# Side chains at the interface of a Kbp minibinder

Target, the potassium binding protein Kbp from a Vulcanimicrobiota bacterium: MSMFDFVKTAGDALSSAIQSIGEESLKHKLEGSGLELRDLALKVDGDKVKIYAVVPDHETREKAILMVGNTPGVASVEDAIKVRPPAGAPEPAEQPKPSKFYTVESGDTLSAIAQKFYGDANQYMKIFEANRPMLSDPNVINPGQQLRIP

Starting design, a helical minibinder of 72 residues: SFSEEEQRQMEEFRRKYLEEFRRVKNIEELEQFLRRVFRKNNYSFRVDMKVLKEFAKEFKRRLEEAERRRRQ

Predicted complex (target, then binder):
């Protein structure tokens, strides 16, 4: 093997290792989340992430996308998630409507966001639950986070 | 671009592992080092991946330098 071939092969191995490290990190984060995700796999390409999984409902799909997409350094998420309701579950009569999304601004609280979207600050827990487990504490949100507004 | 806090975290990350990185001798050891270091850090995906890429890039430079010296 020539020296040029050795250096080029080493570069390919390093690139593959870095991608694998990123994929394992995001997979571990999702596996620890408590979301029901079957056949979970991720493909990381720079700052772009593609998610493969089978989930029981659309809410779980959106929560998984938010967990990955709100990871700092992830610029985009490509969704390859399939929704498969549990065996025997009735098929929904209607397609679920897409959630509204809001990007957190400096100084925001969930109560203030609830006031803005619902006219009722007391409904902040509705927003928290729609973004759990990405959010773990209803009093902690960060500027730049994208939230589902149910 | 990286915030001031992210830049501080990257500098702390680099400083913490610089001596261990210097002892890495080959590609297999580099991969083990990168995996171990990333697993032990919980700054952020963005910060951690940036520093890992910097370590890998610097190691590649070391290999290229060593090969240039062998040719001379």

The site lay near the target's N-terminus. It comprised a helical stretch from M3 to L26, with the neighbouring strand residue V44 and a loop from T71 to V74. All structures and outcomes below were computed, and none was measured in a laboratory. Each variant was made by substituting binder residues in the current lead, the best design up to that point, and was compared with it.

## Helix 2 and the start of helix 3

The first variant was I27V/L30P, in binder helix 2. The starting design could not be placed reliably on the target, so neither old residue had known partners. With I27V/L30P, the complex was predicted to form less readily. The placement stayed uncertain. Proline lacks the backbone NH that a helix needs and may have disturbed the fold, but the two substitutions were not separated.

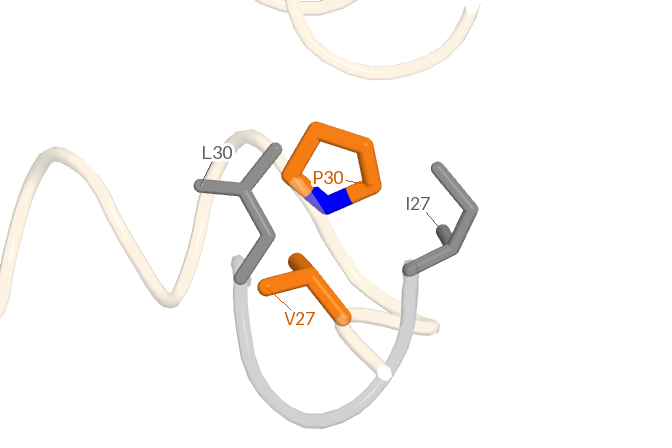
I27V/L30P, with the old binder laid onto the new pose and no target residue near enough to draw; close-ups show old side chains in gray, new ones in orange and target residues in blue. Here and below, any dashes link polar atoms that lie close in one sampled model; the text goes by what most predictions agree on, which may be fewer bonds.

L34Q replaced another helix 2 leucine with no assignable contacts. The model indicated that it weakened the interface. Again no dependable complex emerged. Glutamine may have put a polar group where hydrophobic packing was needed.

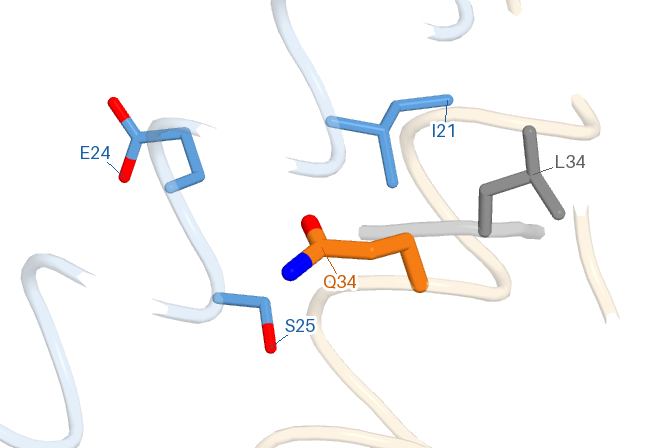
L34Q near target I21, E24 and S25, with the old binder laid onto the new pose.

F45A removed an aromatic ring, its partners also unknown, from binder helix 3. Built from the starting design, this variant was the weaker predicted binder. Its position on the target was unresolved too, so contacts could not explain the loss.

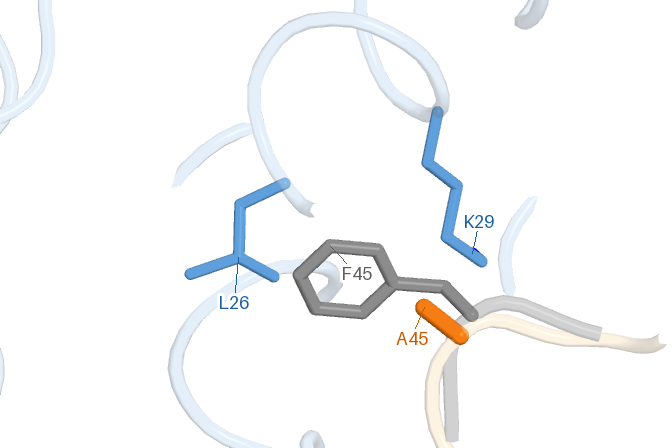
F45A near target L26 and K29, with the old binder laid onto the new pose.

E31A shortened a helix 2 glutamate, likewise without established partners. Under this substitution, predicted affinity went up. The binder now docked convincingly, with A31 against target I21. Alanine favors helices, and removing a charge beside a hydrophobic side chain probably made that surface easier to bury. This variant became the current lead.

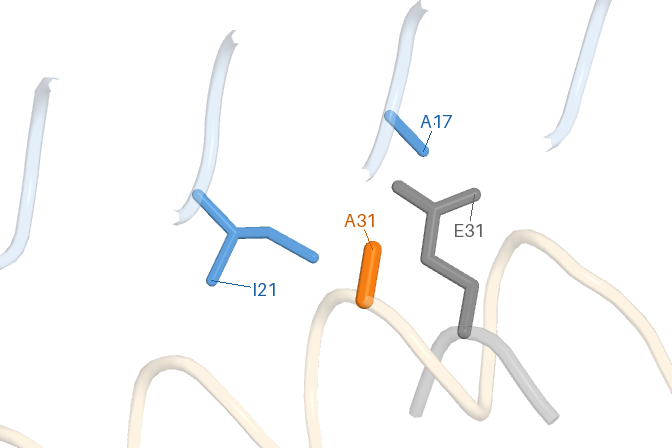
E31A beside target A17 and I21.

## Polar contacts and the ends of the site

R46K altered a helix 3 arginine that lay against target P72 and G73 and formed a backbone-to-backbone hydrogen bond with P72. When it was modeled, the complex was greatly destabilized, and the binder no longer had a reliable position. Lysine keeps both the charge and the backbone, so arginine's longer reach or flat guanidinium group probably mattered at this loop.

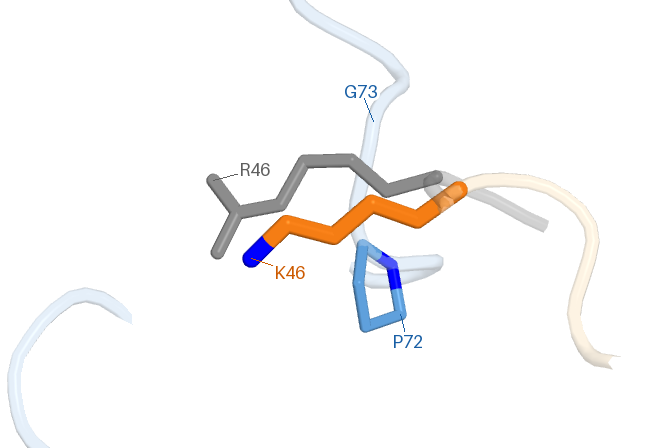
R46K at target P72 and G73.

R35Q changed a helix 2 arginine that hydrogen-bonded to target S20, rested on I21 and E24, and formed a salt bridge with E24. With glutamine there, the complex was expected to form far less readily. No dependable docking remained. The shorter, neutral side chain could not supply a salt bridge, which may have mattered in this lead.

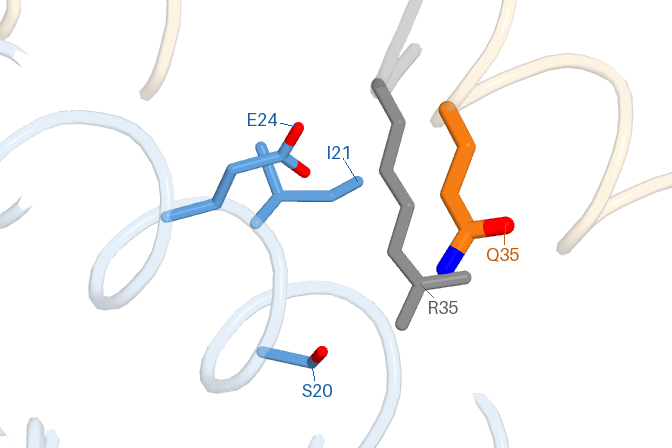
R35Q near target S20, I21 and E24.

E64T/R68L lay toward the end of helix 3, where E64 grazed target V7 and R68 grazed target M3. The model indicated a stronger interface. Both T64 and L68 settled against target M3. Less charge and more nonpolar surface plausibly suited this hydrophobic patch, although the pair could not show which substitution helped. Both were carried forward.

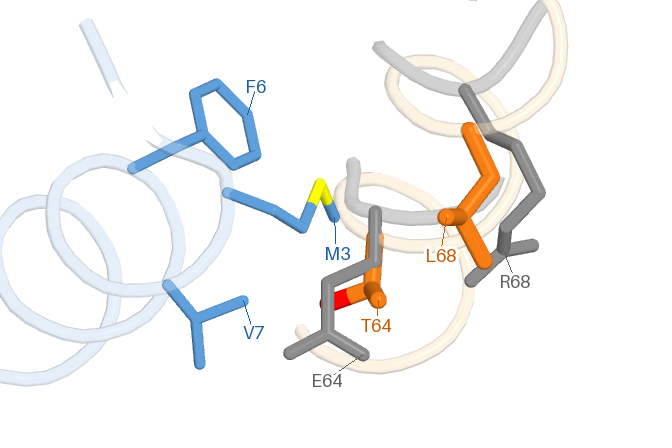
E64T/R68L beside target M3, F6 and V7.

E6S shortened a helix 1 glutamate that only brushed target P72. Built from the current lead, this variant was by far the weaker predicted binder, and its placement became uncertain. So marginal a contact did not explain so large a loss.

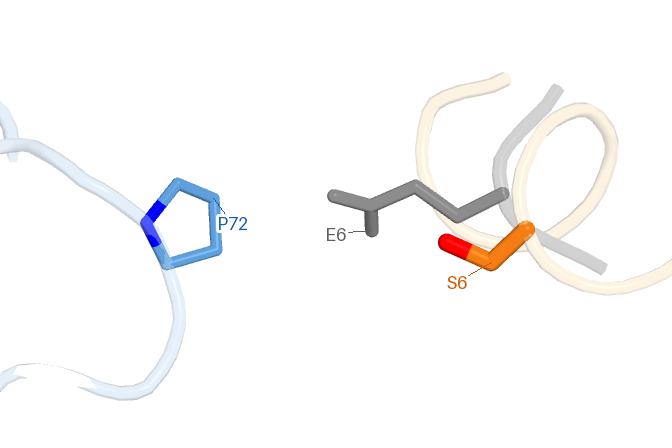
E6S near target P72.

## The surface around target I18 and I21

R35K/D48M/K50E/L52A spanned helices 2 and 3. Binder R35 engaged target S20, I21 and E24, while D48 hydrogen-bonded to target S25 and formed a salt bridge with target K29. Binder K50 had no consistent partner, and L52 lay on target I18 and I21. Under the combined substitutions, predicted affinity went up, and this variant became the current lead.

Binder K35 kept the hydrogen bond to target S20 and lay along S20, I21 and E24, without the salt bridge. M48 covered target I21 and S25, A52 touched only target I18, and E50 still had no steady partner. Binder M49 and K53 gained target I18. Binder F45 moved from target S25 and K29 toward G73, and binder Y43 lost a backbone hydrogen bond to target K29. The binder seemed to have traded polar contacts for closer hydrophobic packing, but no single substitution could be credited.

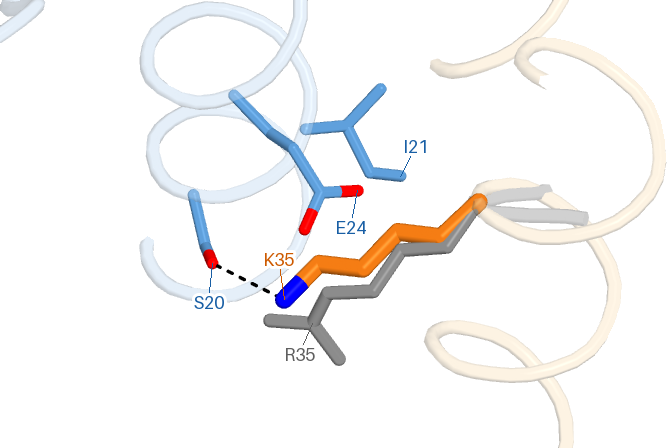
R35K, one of the combined substitutions, beside target S20, I21 and E24.

## The target's N-terminus and the P72 loop

E6R/R46K/E67V/R71M touched both ends of the site. Binder E6 skimmed target P72, and R46 rested on target P72 and G73. Binder E67 lay against target M3 and F6, while R71 touched target M3 and hydrogen-bonded to the backbone of M1. When this variant was modeled, the complex was severely destabilized and lost its defined arrangement. R46K had done the same alone and may have sufficed, leaving the other substitutions unjudged.

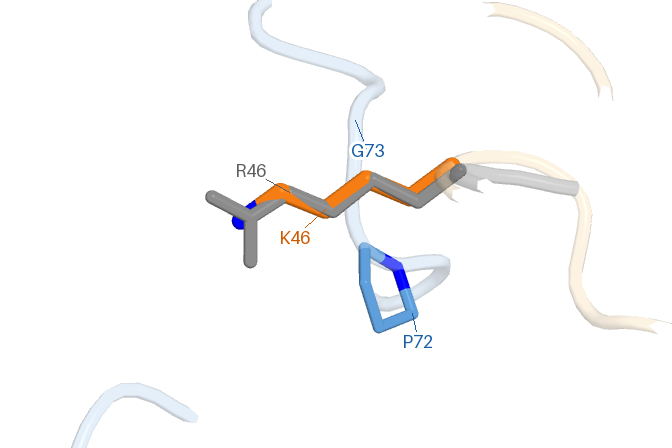
R46K, one of the combined substitutions, at target P72 and G73.

T64E restored the original glutamate where binder T64 now lay on target V7. With this reversal, the complex was predicted to form much less readily. E64 also lay on V7, while binder K35, well away from it, lost packing against target S20 and E24. A carboxylate beside valine was probably costly to desolvate. The result suggested that threonine had contributed to the earlier gain from E64T/R68L.

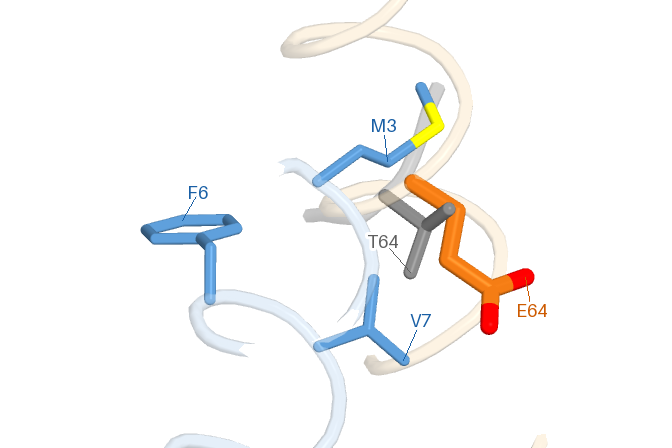
T64E near target M3, F6 and V7.

## The surface around target L14

L30F enlarged a helix 2 leucine that only just reached target L14. The model indicated that it strengthened the interface. F30 sat against L14, and binder F59 gained contact with the same residue, so the larger ring probably filled a gap. Binder K35 lost its contacts with target S20 and E24, including the hydrogen bond, which suggested that these were dispensable here. L30F was carried forward.

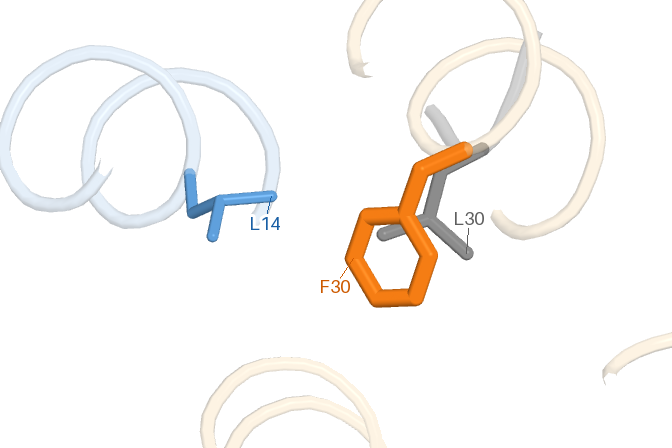
L30F beside target L14.

F59L/K60L altered neighbours in helix 3. F59 rested on target L14, and K60 lay across target V7, G11 and L14. Built from the current lead, this variant was predicted to be neither clearly stronger nor weaker. L59 hardly reached L14, whereas L60 covered target A10, G11 and L14, and binder T64 regained target V7. Gains and losses may have cancelled, and the lead was unchanged.

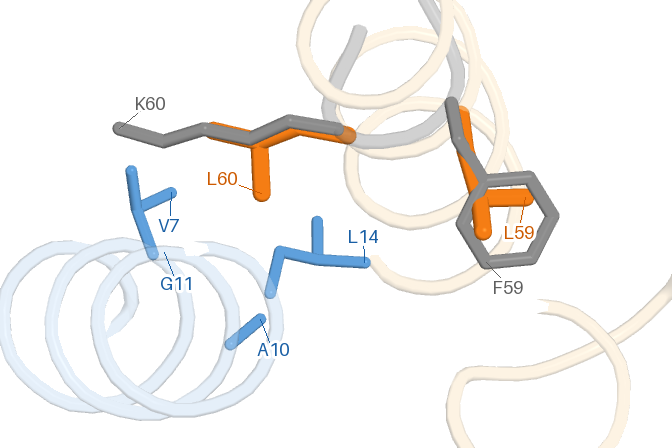
F59L/K60L among target V7, A10, G11 and L14.

K53A/F59K changed two helix 3 residues, which lay on target I18 and L14 respectively. Under these substitutions, predicted affinity fell sharply. A53 and K59 only grazed those partners. Binder A56 also lost target I18, K60 lost L14, and L68 lost M3. Removing lysine's hydrocarbon stem at one position and placing a charge beside leucine at the other probably loosened the helix, though their shares were unknown.

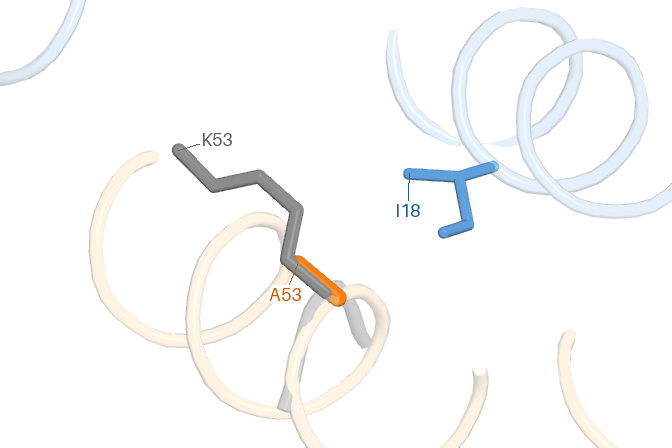
K53A beside target I18.

## The pocket by target L26 and the edge near A13

F45R replaced a ring that nestled among target G22, L26, T71, G73 and V74. When it was modeled, the complex was strongly destabilized, and the binder could not be placed reliably. This largely nonpolar pocket probably offered little to compensate a buried charge.

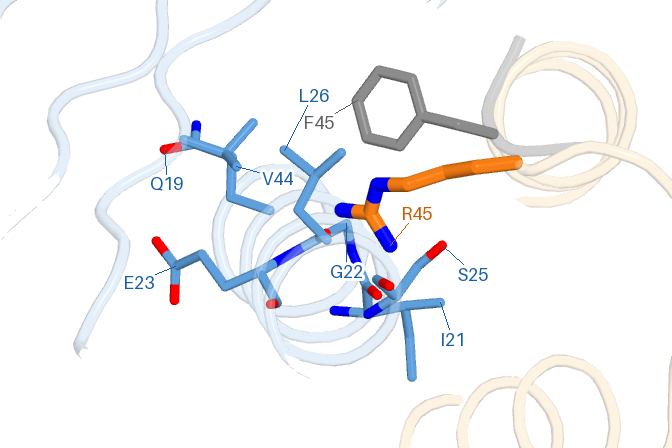
F45R near target G22, L26 and V44, with the variant laid onto the earlier design's pose.

I27P changed a helix 2 isoleucine that touched target A10, A13 and L14. With proline there, the complex was expected to form about as readily. P27 kept only A13. Binder A56 gained target L14, while K60 lost it and K35 lost target I21. Proline is often tolerated near the start of a helix, which may explain the neutral result. The lead kept isoleucine.

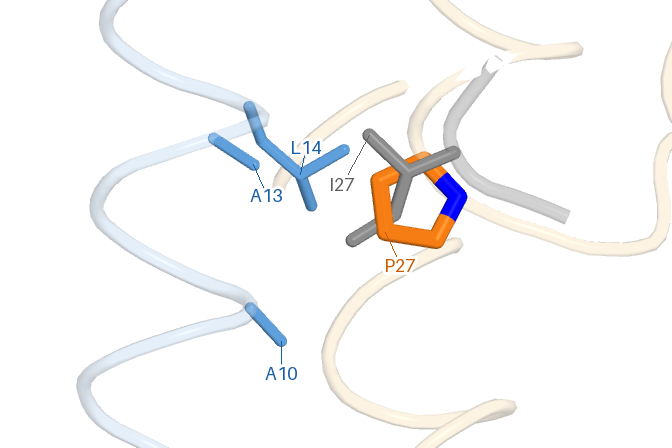
I27P beside target A10, A13 and L14.

F45A was then tried in the current lead, where the ring occupied the pocket between target G22, L26 and the T71 to V74 loop. The model indicated a far weaker interface, with no trustworthy docking. Alanine added no charge, so the pocket appeared to need bulk as well as nonpolar character.

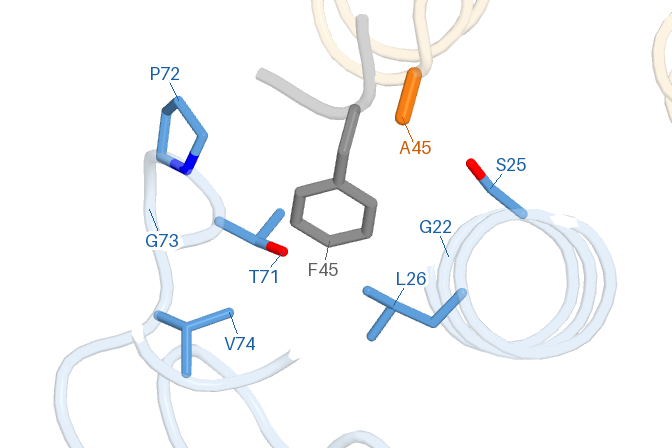
F45A among target G22, L26, T71, G73 and V74.

## What the target wants from a binder

The best design was the lead established by L30F, carrying L30F/E31A/R35K/D48M/K50E/L52A/E64T/R68L. Its predicted binding was far better than that of the starting design, and its interface was modeled with confidence.

Final sequence: SFSEEEQRQMEEFRRKYLEEFRRVKNIEEFAQFLKRVFRKNNYSFRVMMEVAKEFAKEFKRRLTEAELRRRQ

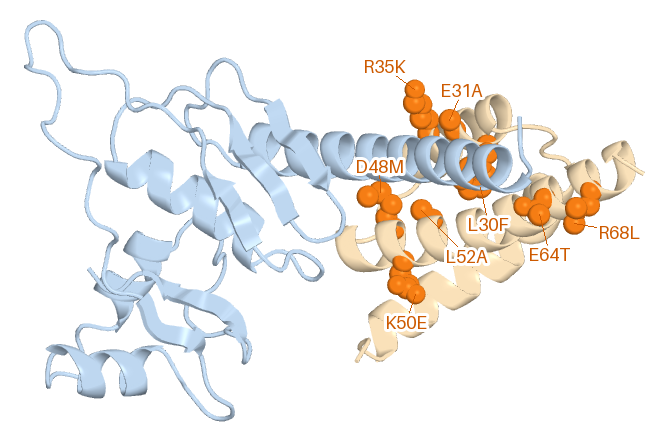
The final complex, with the target in pale blue, the binder in pale orange and side chains that differ from the start as orange spheres.

The predictions favored nonpolar packing from binder helices 2 and 3 along the target's hydrophobic stripe. Binder F30 and F59 met target L14, with phenylalanine preferred over leucine at 30. Binder L34, F38, M48, M49, A52, A56 and the stems of K35 and K53 covered target I18 and I21. At the target's N-terminus, binder L63, E67, L68 and R71 enclosed M3 and F6.

At the other end, the predictions favored a large aromatic residue at binder 45 and arginine at 46, against the target's P72 loop. Binder R39 supplied a salt bridge to target E24, though it was never varied. Position 35 accommodated long, positive side chains, and glutamate was preferred over serine at 6 for unclear reasons.

The predictions disfavored glutamate at binder 31 and 64, glutamine at 34 and 35, a small or charged residue at 45, lysine at 46, and the pairing of alanine at 53 with lysine at 59.